Q: The target is a type II toxin-antitoxin system VapC family toxin from a Chloroflexota bacterium.

Target sequence: MTAYIDSSAILAIEFREDGYQGVLDRIGEHEDIVASNLVEAEIRAATAREQRTFNQPLHSNITWIYTNRPLTNEFDRVLRVGYLRGADLWHVAVALYASPDPSQISFITLDTRQRNVARELGFQT

Starting minibinder: SNEELAEIVKGLSRDEIIALIRSYKKAARETGDPEIREAYRFLMYYVADNLGFSLSELIFRFPSN

A model of the two together, with the target as the first chain:
């Protein structure tokens, strides 16, 4: 079973923030973990803000989800359920783009509003 | 034990460490054994803290070369 992971969850395990052990447990329950290419930008930005070193050779081997069209329809679908600000909206929209049947995908996030929207859309949360 | 796992990974190559962590992940998922889950968690953070791995490279599957 595949899980889509949001930046809030990735950053929690990178920086050992509250909830990180639960995120790691969720990751361990899934064979495949996928994410948007935006996650790299978000990790690099957070790492630079914290004055840490990002390990460049390692990210080149990750298969990110890249979109090949505008996600206008996905944004509309998400926003009918509830408001999410830009990056949070993007992550849920990319997860919809990657999986026409959300019931087959877990959405891993530490953001309660995002989780509630994803659950309403049919993702496992 | 965690001390034994730490000594084992110190003697492994980077690719061997990744394979070991993935085998623990698979075993934890398939058996539901809490001891295996704890070993997986320990290995993830031990190699990130001490051996120069990023957690992202350990989490995300990458294509075969």
């Amino acid at each position: 079973m595949t899980a889509y992971i949001d930046s809030s969850a990735i950053l929690a395990i990178e920086f050992r923030e509250d909830g990180y052990q639960g995120v790691l447990d969720r990751i361990g329950e899934h064979e495949d973990i996928v994410a948007s290419n935006l996650v790299e930008a978000e990790i690099r930005a957070a790492t630079a803000r914290e004055q840490r070193t990002f390990n460049q050779p390692l990210h080149s081997n990750i298969t990110w989800i890249y979109t090949n069209r505008p996600l206008t329809n996905e944004f509309d679908r998400v926003l009918r359920v509830g408001y999410l600000r830009g990056a949070d909206l993007w992550h849920v929209a990319v997860a919809l783009y990657a999986s026409p049947d959300p019931s087959q995908i877990s959405f891993i996030t530490l953001d309660t509003r995002q989780r509630n929207v994803a659950r309403e859309l049919g993702f496992q949360t | 034990s965690n001390e034994e796992l730490a000594e084992i990974v110190k003697g492994l190559s980077r690719d061997e460490i990744i394979a070991l962590i993935r085998s623990y992940k698979k075993a934890a998922r398939e058996t539901g054994d809490p001891e295996i889950r704890e070993a997986y968690r320990f290995l993830m953070y031990y190699v990130a803290d001490n051996l120069g791995f990023s957690l992202s490279e350990l989490i995300f599957r990458f294509p075969s070369n």

A: All structures and binding effects here are model predictions, so experiments might show something different.

Q: Would ordering Y45M give me a better binder than I have now?

A: Yes, a better binder is predicted, and it becomes the current lead. Tyr45, in binder helix 3, hydrogen-bonds to the backbone of target Ile13 and lies against Arg16, Tyr20 and Leu24. Methionine gives up that bond but touches all four residues, so a flexible hydrophobic chain may fit this patch better than a rigid ring. Elsewhere, binder Arg37 and Arg41 gain packing against target Asp25, while binder Ser56 loses a hydrogen bond to target Glu14 and binder Ile59 leaves target Ile13.

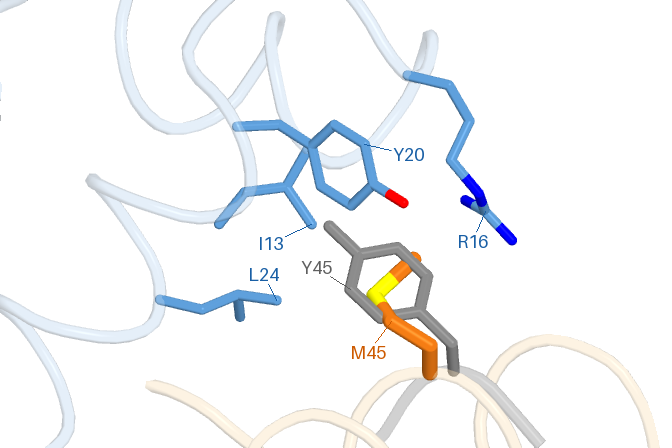
Y45M, with the old side chain in gray, the new one in orange, and target Ile13, Arg16, Tyr20 and Leu24 in blue. Only one of the repeated predictions is pictured each time, with dashes for its possible hydrogen bonds; the description keeps to bonds found in a majority of the models.

Q: Is the F60Y variant worth synthesizing if my goal is tighter binding?

A: No, it is predicted to bind far worse. Phe60, in binder helix 4, sits among target Ile5, Ile10, Ile33, Val34, Ala35, Ile62 and Trp64. A hydroxyl is probably costly to bury in so hydrophobic a pocket, though the variant has no reliable bound structure to show this.

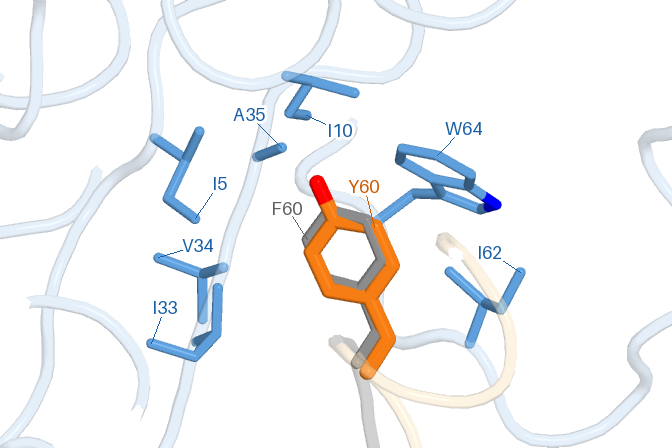
F60Y amid target Ile5, Ile10, Ile33, Val34, Ala35, Ile62 and Trp64.

Q: Sort E57R into one of three bins: stronger binder, weaker binder, or no change.

A: Weaker binder, by a large predicted margin. Glu57, in binder helix 4, has no lasting contact with the target. Arginine reaches target His59, and binder Lys25 adds packing against target Ile27. The replacement reverses a charge, but these contacts do not explain the loss.

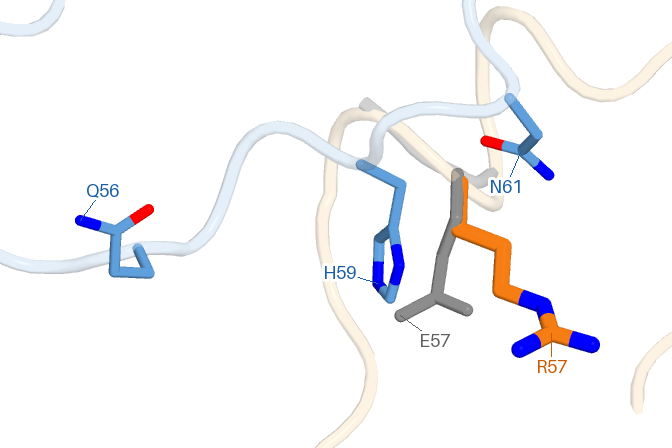
E57R with target Gln56, His59 and Asn61.

Q: Is the binder worse after D49P than the current lead is?

A: Yes, it is expected to bind far worse. Asp49, in binder helix 3, forms a salt bridge with target Arg16. The variant cannot be placed with confidence, but proline both removes the charge and tends to break helices, and either could be responsible.

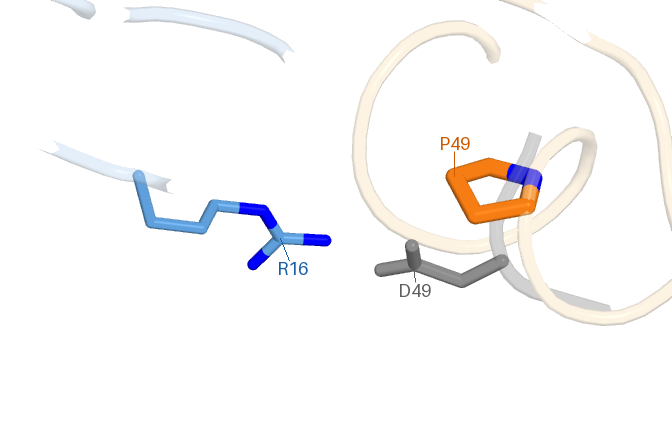
D49P beside target Arg16.

Q: Is binding impaired by R37Y?

A: Yes, severely, in the prediction. Arg37, in binder helix 3, rests against target Asp25, and no dependable arrangement emerges with tyrosine. A flexible, positive side chain plausibly suits that acidic neighbor better than a neutral ring.

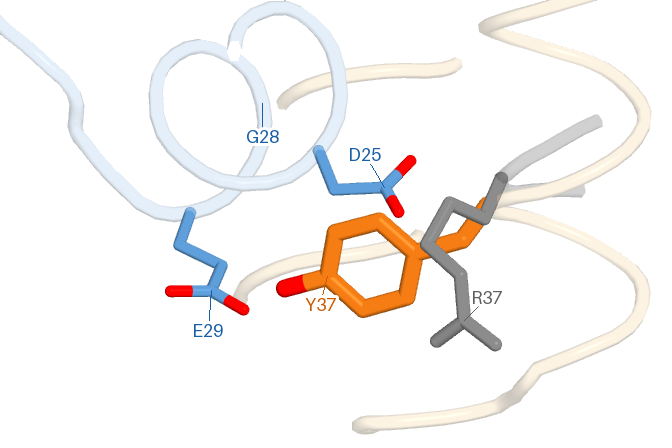
R37Y near target Asp25, Gly28 and Glu29.

Q: Claim: the S56L variant is a better binder than the current lead. Agree or disagree?

A: Agree, it is predicted to bind better, so the current lead becomes Y45M+S56L. Before this step, Ser56 in binder helix 4 touches target Leu58. Leucine instead meets target Ile10, His59 and Ile62. Both isoleucines also line the pocket holding binder Phe60, so the replacement probably extends that hydrophobic cluster.

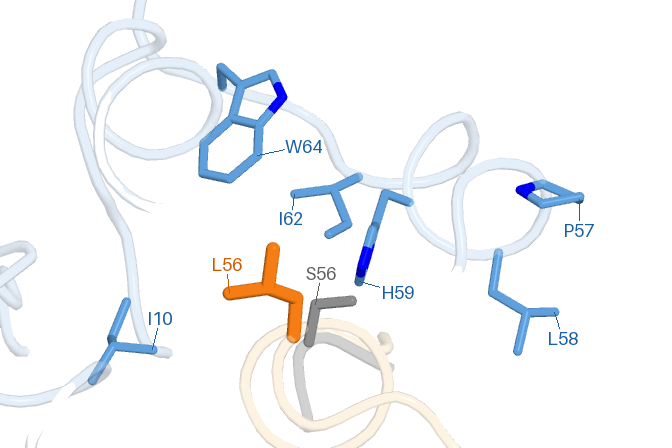
S56L with target Ile10, Pro57, Leu58, His59, Ile62 and Trp64.

Q: Would ordering Y40L give me a better binder than I have now?

A: No, a far worse one is predicted. Tyr40, in binder helix 3, lies against target Gly28, which leucine only grazes. Binder Lys25 also loses its contact with Gly28 and its hydrogen bond to the backbone of target His30. Glycine leaves a flat spot on a helix, which a ring may cover better. New contacts, including a salt bridge from binder Arg37 to target Glu29, apparently do not compensate.

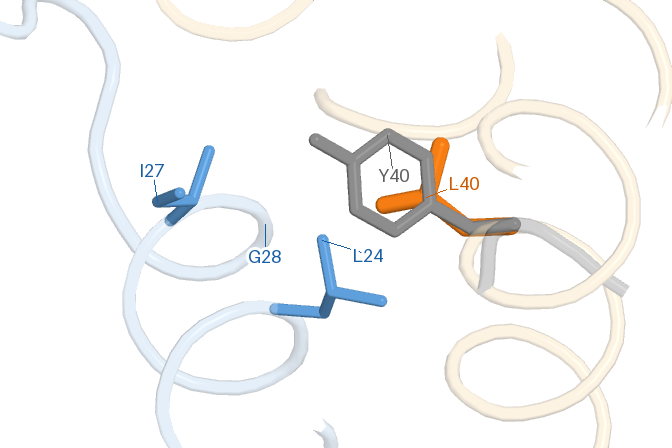
Y40L beside target Leu24, Ile27 and Gly28.

Q: Is M45V worth synthesizing for tighter binding?

A: No, it is expected to bind worse. Binder Met45 spans target Ile13, Arg16, Tyr20 and Leu24, whereas valine only brushes the last three. Neighboring binder Met44 also loses target Leu24. Valine seems too short to fill the patch.

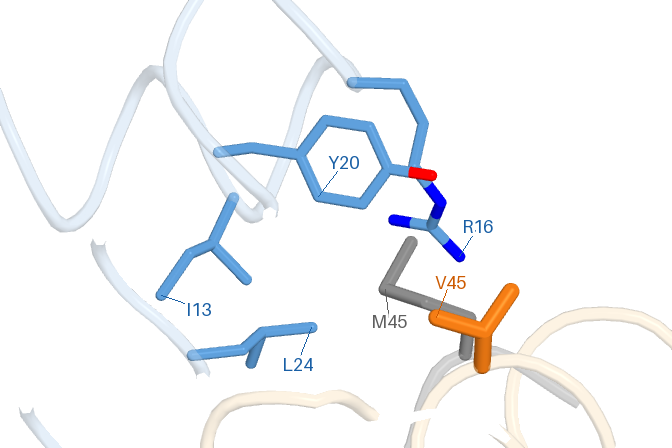
M45V with target Ile13, Arg16, Tyr20 and Leu24.

Q: Which bin does M45I belong in: stronger, weaker, or no change?

A: Weaker, according to the model. Isoleucine keeps target Tyr20 and Leu24 but misses Ile13 and Arg16, and binder Met44 again loses Leu24. Hydrophobicity alone appears insufficient, and methionine's unbranched reach may be what counts.

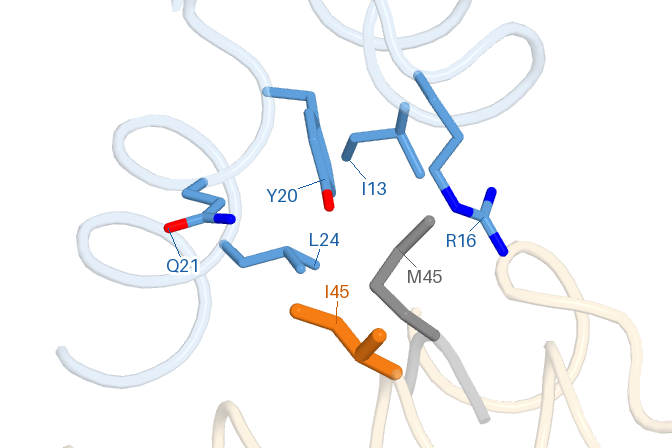
M45I with target Ile13, Arg16, Tyr20, Gln21 and Leu24.

Q: Does K25E leave a worse binder than the current lead?

A: Yes, predicted binding is far worse. Lys25, in binder helix 2, hydrogen-bonds to the backbone of target Ile27 and His30 and touches Gly28, at the end of a target helix. Exposed carbonyls at such a helix end generally favor a positive hydrogen-bond donor. Glutamate would probably be repelled, although the variant's placement is uncertain.

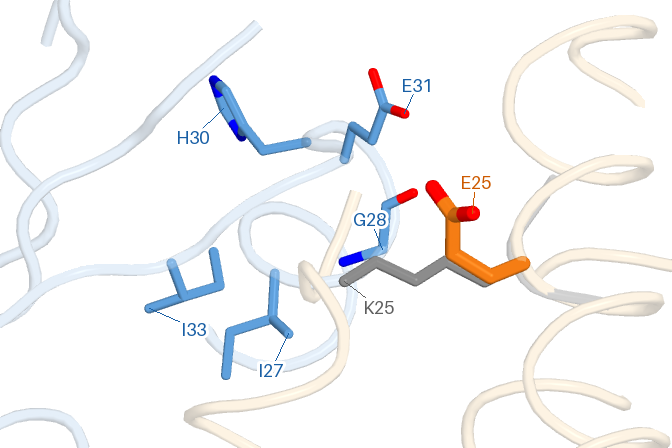
K25E laid onto the earlier design's pose, with target Ile27, Gly28, His30, Glu31 and Ile33.

Q: Is binding impaired by F60Y now that the current lead carries S56L?

A: Yes, the predicted loss is again large. This time there is a structure to read: binder Tyr60 hydrogen-bonds to the backbone of target Ile5 and keeps most of the pocket, but loses phenylalanine's packing against Ile5 and Ile10. The new bond apparently does not repay the poorer fit and the burial of a polar group.

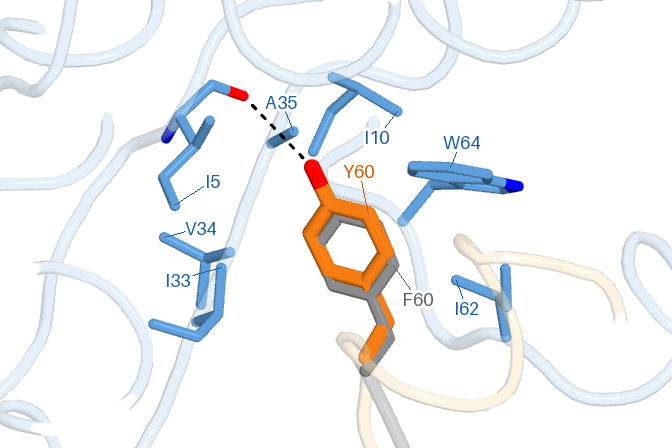
F60Y with target Ile5, Ile10, Ile33, Val34, Ala35, Ile62 and Trp64.

Q: Claim: L55K improves on the current lead. Agree or disagree?

A: Disagree; computed binding is far worse. Leu55, in binder helix 4, contacts target Ile10, Ile13 and Glu14. Lysine loses Ile10 and forms no salt bridge with Glu14, despite touching it. Binder Leu56 and Ile59 also lose target Ile62 and Ile33, respectively, suggesting that a charge here unsettles the hydrophobic face of the helix.

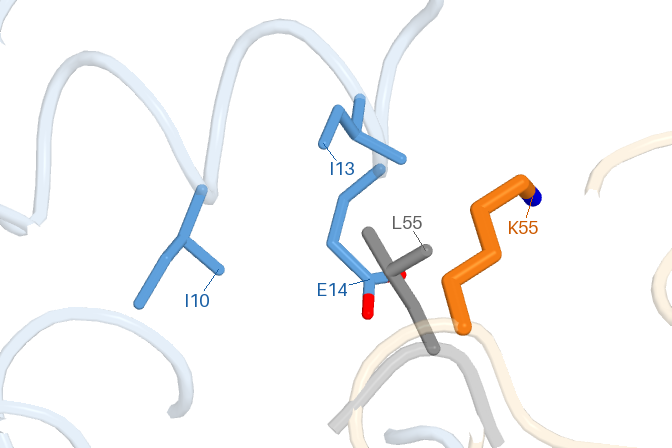
L55K beside target Ile10, Ile13 and Glu14.

Q: Would ordering M45G get me a better binder?

A: No, the model predicts a far worse one. With no side chain, glycine retains only a faint contact with target Arg16 and loses Ile13, Tyr20 and Leu24. The drop exceeds those for valine and isoleucine, consistent with an emptier patch and perhaps a less stable binder helix 3.

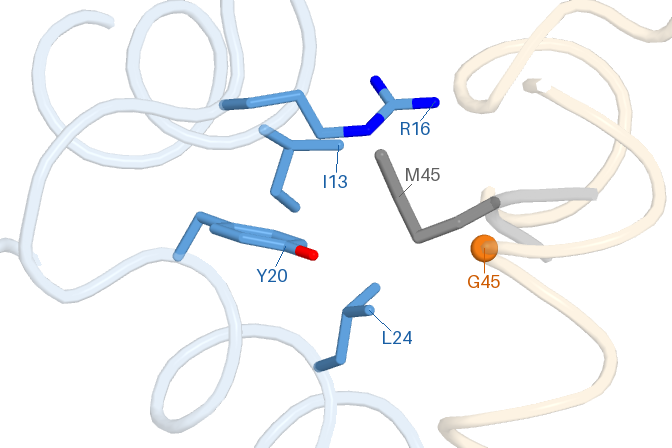
M45G with target Ile13, Arg16, Tyr20 and Leu24.

Q: Is K25S worth making if I want tighter binding?

A: No, it is expected to bind far worse, and its bound arrangement is unresolved. Serine is probably too short to reach the backbone of target Ile27 and His30 as binder Lys25 does. Since a neutral replacement also does badly, repulsion is unlikely to be the whole explanation for K25E.

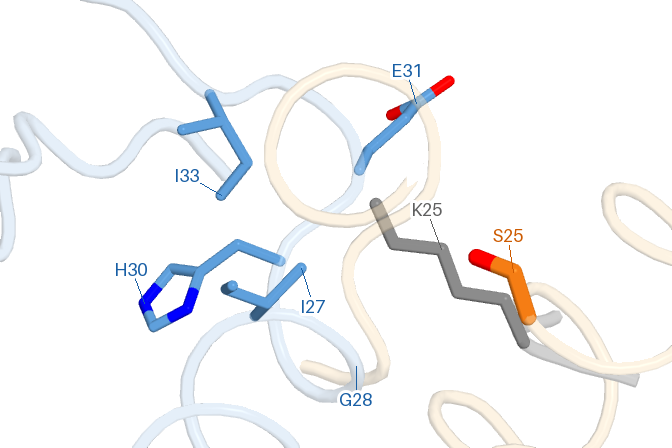
K25S laid onto the earlier design's pose, with target Ile27, Gly28, His30, Glu31 and Ile33.

Q: Sort Y40R: stronger binder, weaker binder, or no change?

A: A much weaker binder is predicted. Arginine trades the ring's contact with target Gly28 for a hydrogen bond to the backbone of target Leu24, while binder Arg29 loses target His30 and Glu31. As with leucine, giving up the cover over Gly28 seems to loosen the hold of binder helix 2.

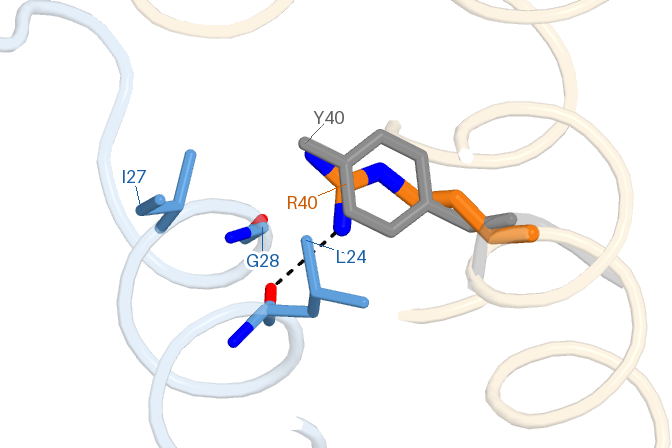
Y40R near target Leu24, Ile27 and Gly28.

Q: Is the binder worse after R61G than the current lead is?

A: No, it is predicted to bind far better, and the replacement is kept. Arg61, in the binder's C-terminal loop, pairs with target Asp32 in the starting design but has no stable partner going into this step. Glycine has none either, and the changes lie nearby. Binder Ser54 gains a hydrogen bond to target Gln56, binder Pro63 meets target Ile62, and binder Ile59 exchanges target Ile33 for Ile13. Glycine's backbone freedom may let the tail and helix 4 settle more favorably.

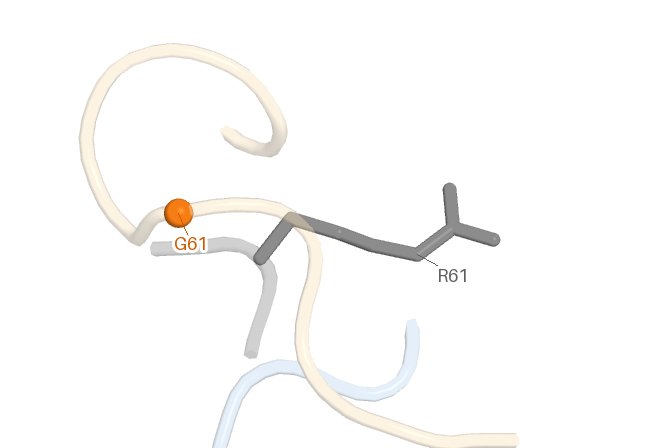
R61G, with no target residue close enough to be drawn.

Q: Which design is best overall?

A: Y45M+S56L+R61G, which is predicted to bind far better than the start and has a confidently modelled interface.

Its sequence: SNEELAEIVKGLSRDEIIALIRSYKKAARETGDPEIREAYRFLMMYVADNLGFSLLELIFGFPSN

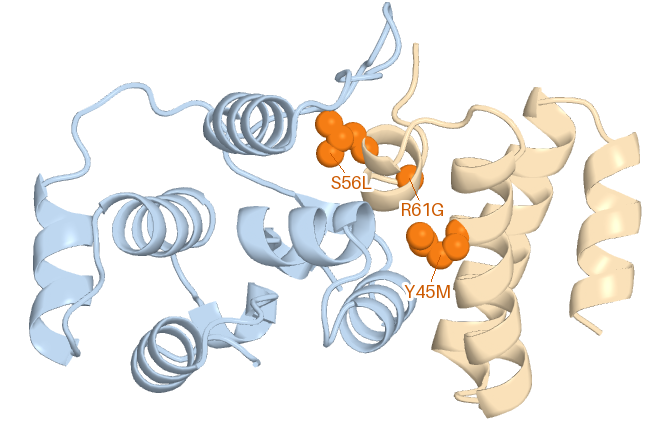
The whole final complex, with the target in pale blue, the binder in pale orange, and Y45M+S56L+R61G as orange spheres.

Q: What does this target want from a binder?

A: The predictions favor a hydrophobic face on binder helix 4. Phe60 fills the pocket around target Ile5, Ile33 and Trp64, while binder Leu55, Leu56 and Ile59 together cover target Ile10, Ile13 and Ile62. On binder helix 3, they favor a long, flexible Met45 between target Ile13 and Leu24, an aromatic Tyr40 over target Gly28, and complementary charges: binder Asp49 at target Arg16, and binder Arg37 and Arg41 at target Asp25. They also favor binder Lys25 as a long, positive donor to the backbone of target His30, and glycine at binder position 61.

They disfavor a hydroxyl on binder Phe60, lysine at 55, arginine at 57, proline at 49, short or branched side chains at 45, and giving up Lys25, Arg37 or Tyr40. An added hydrogen bond is a poor trade in these predictions when it displaces aromatic packing at position 40 or 60.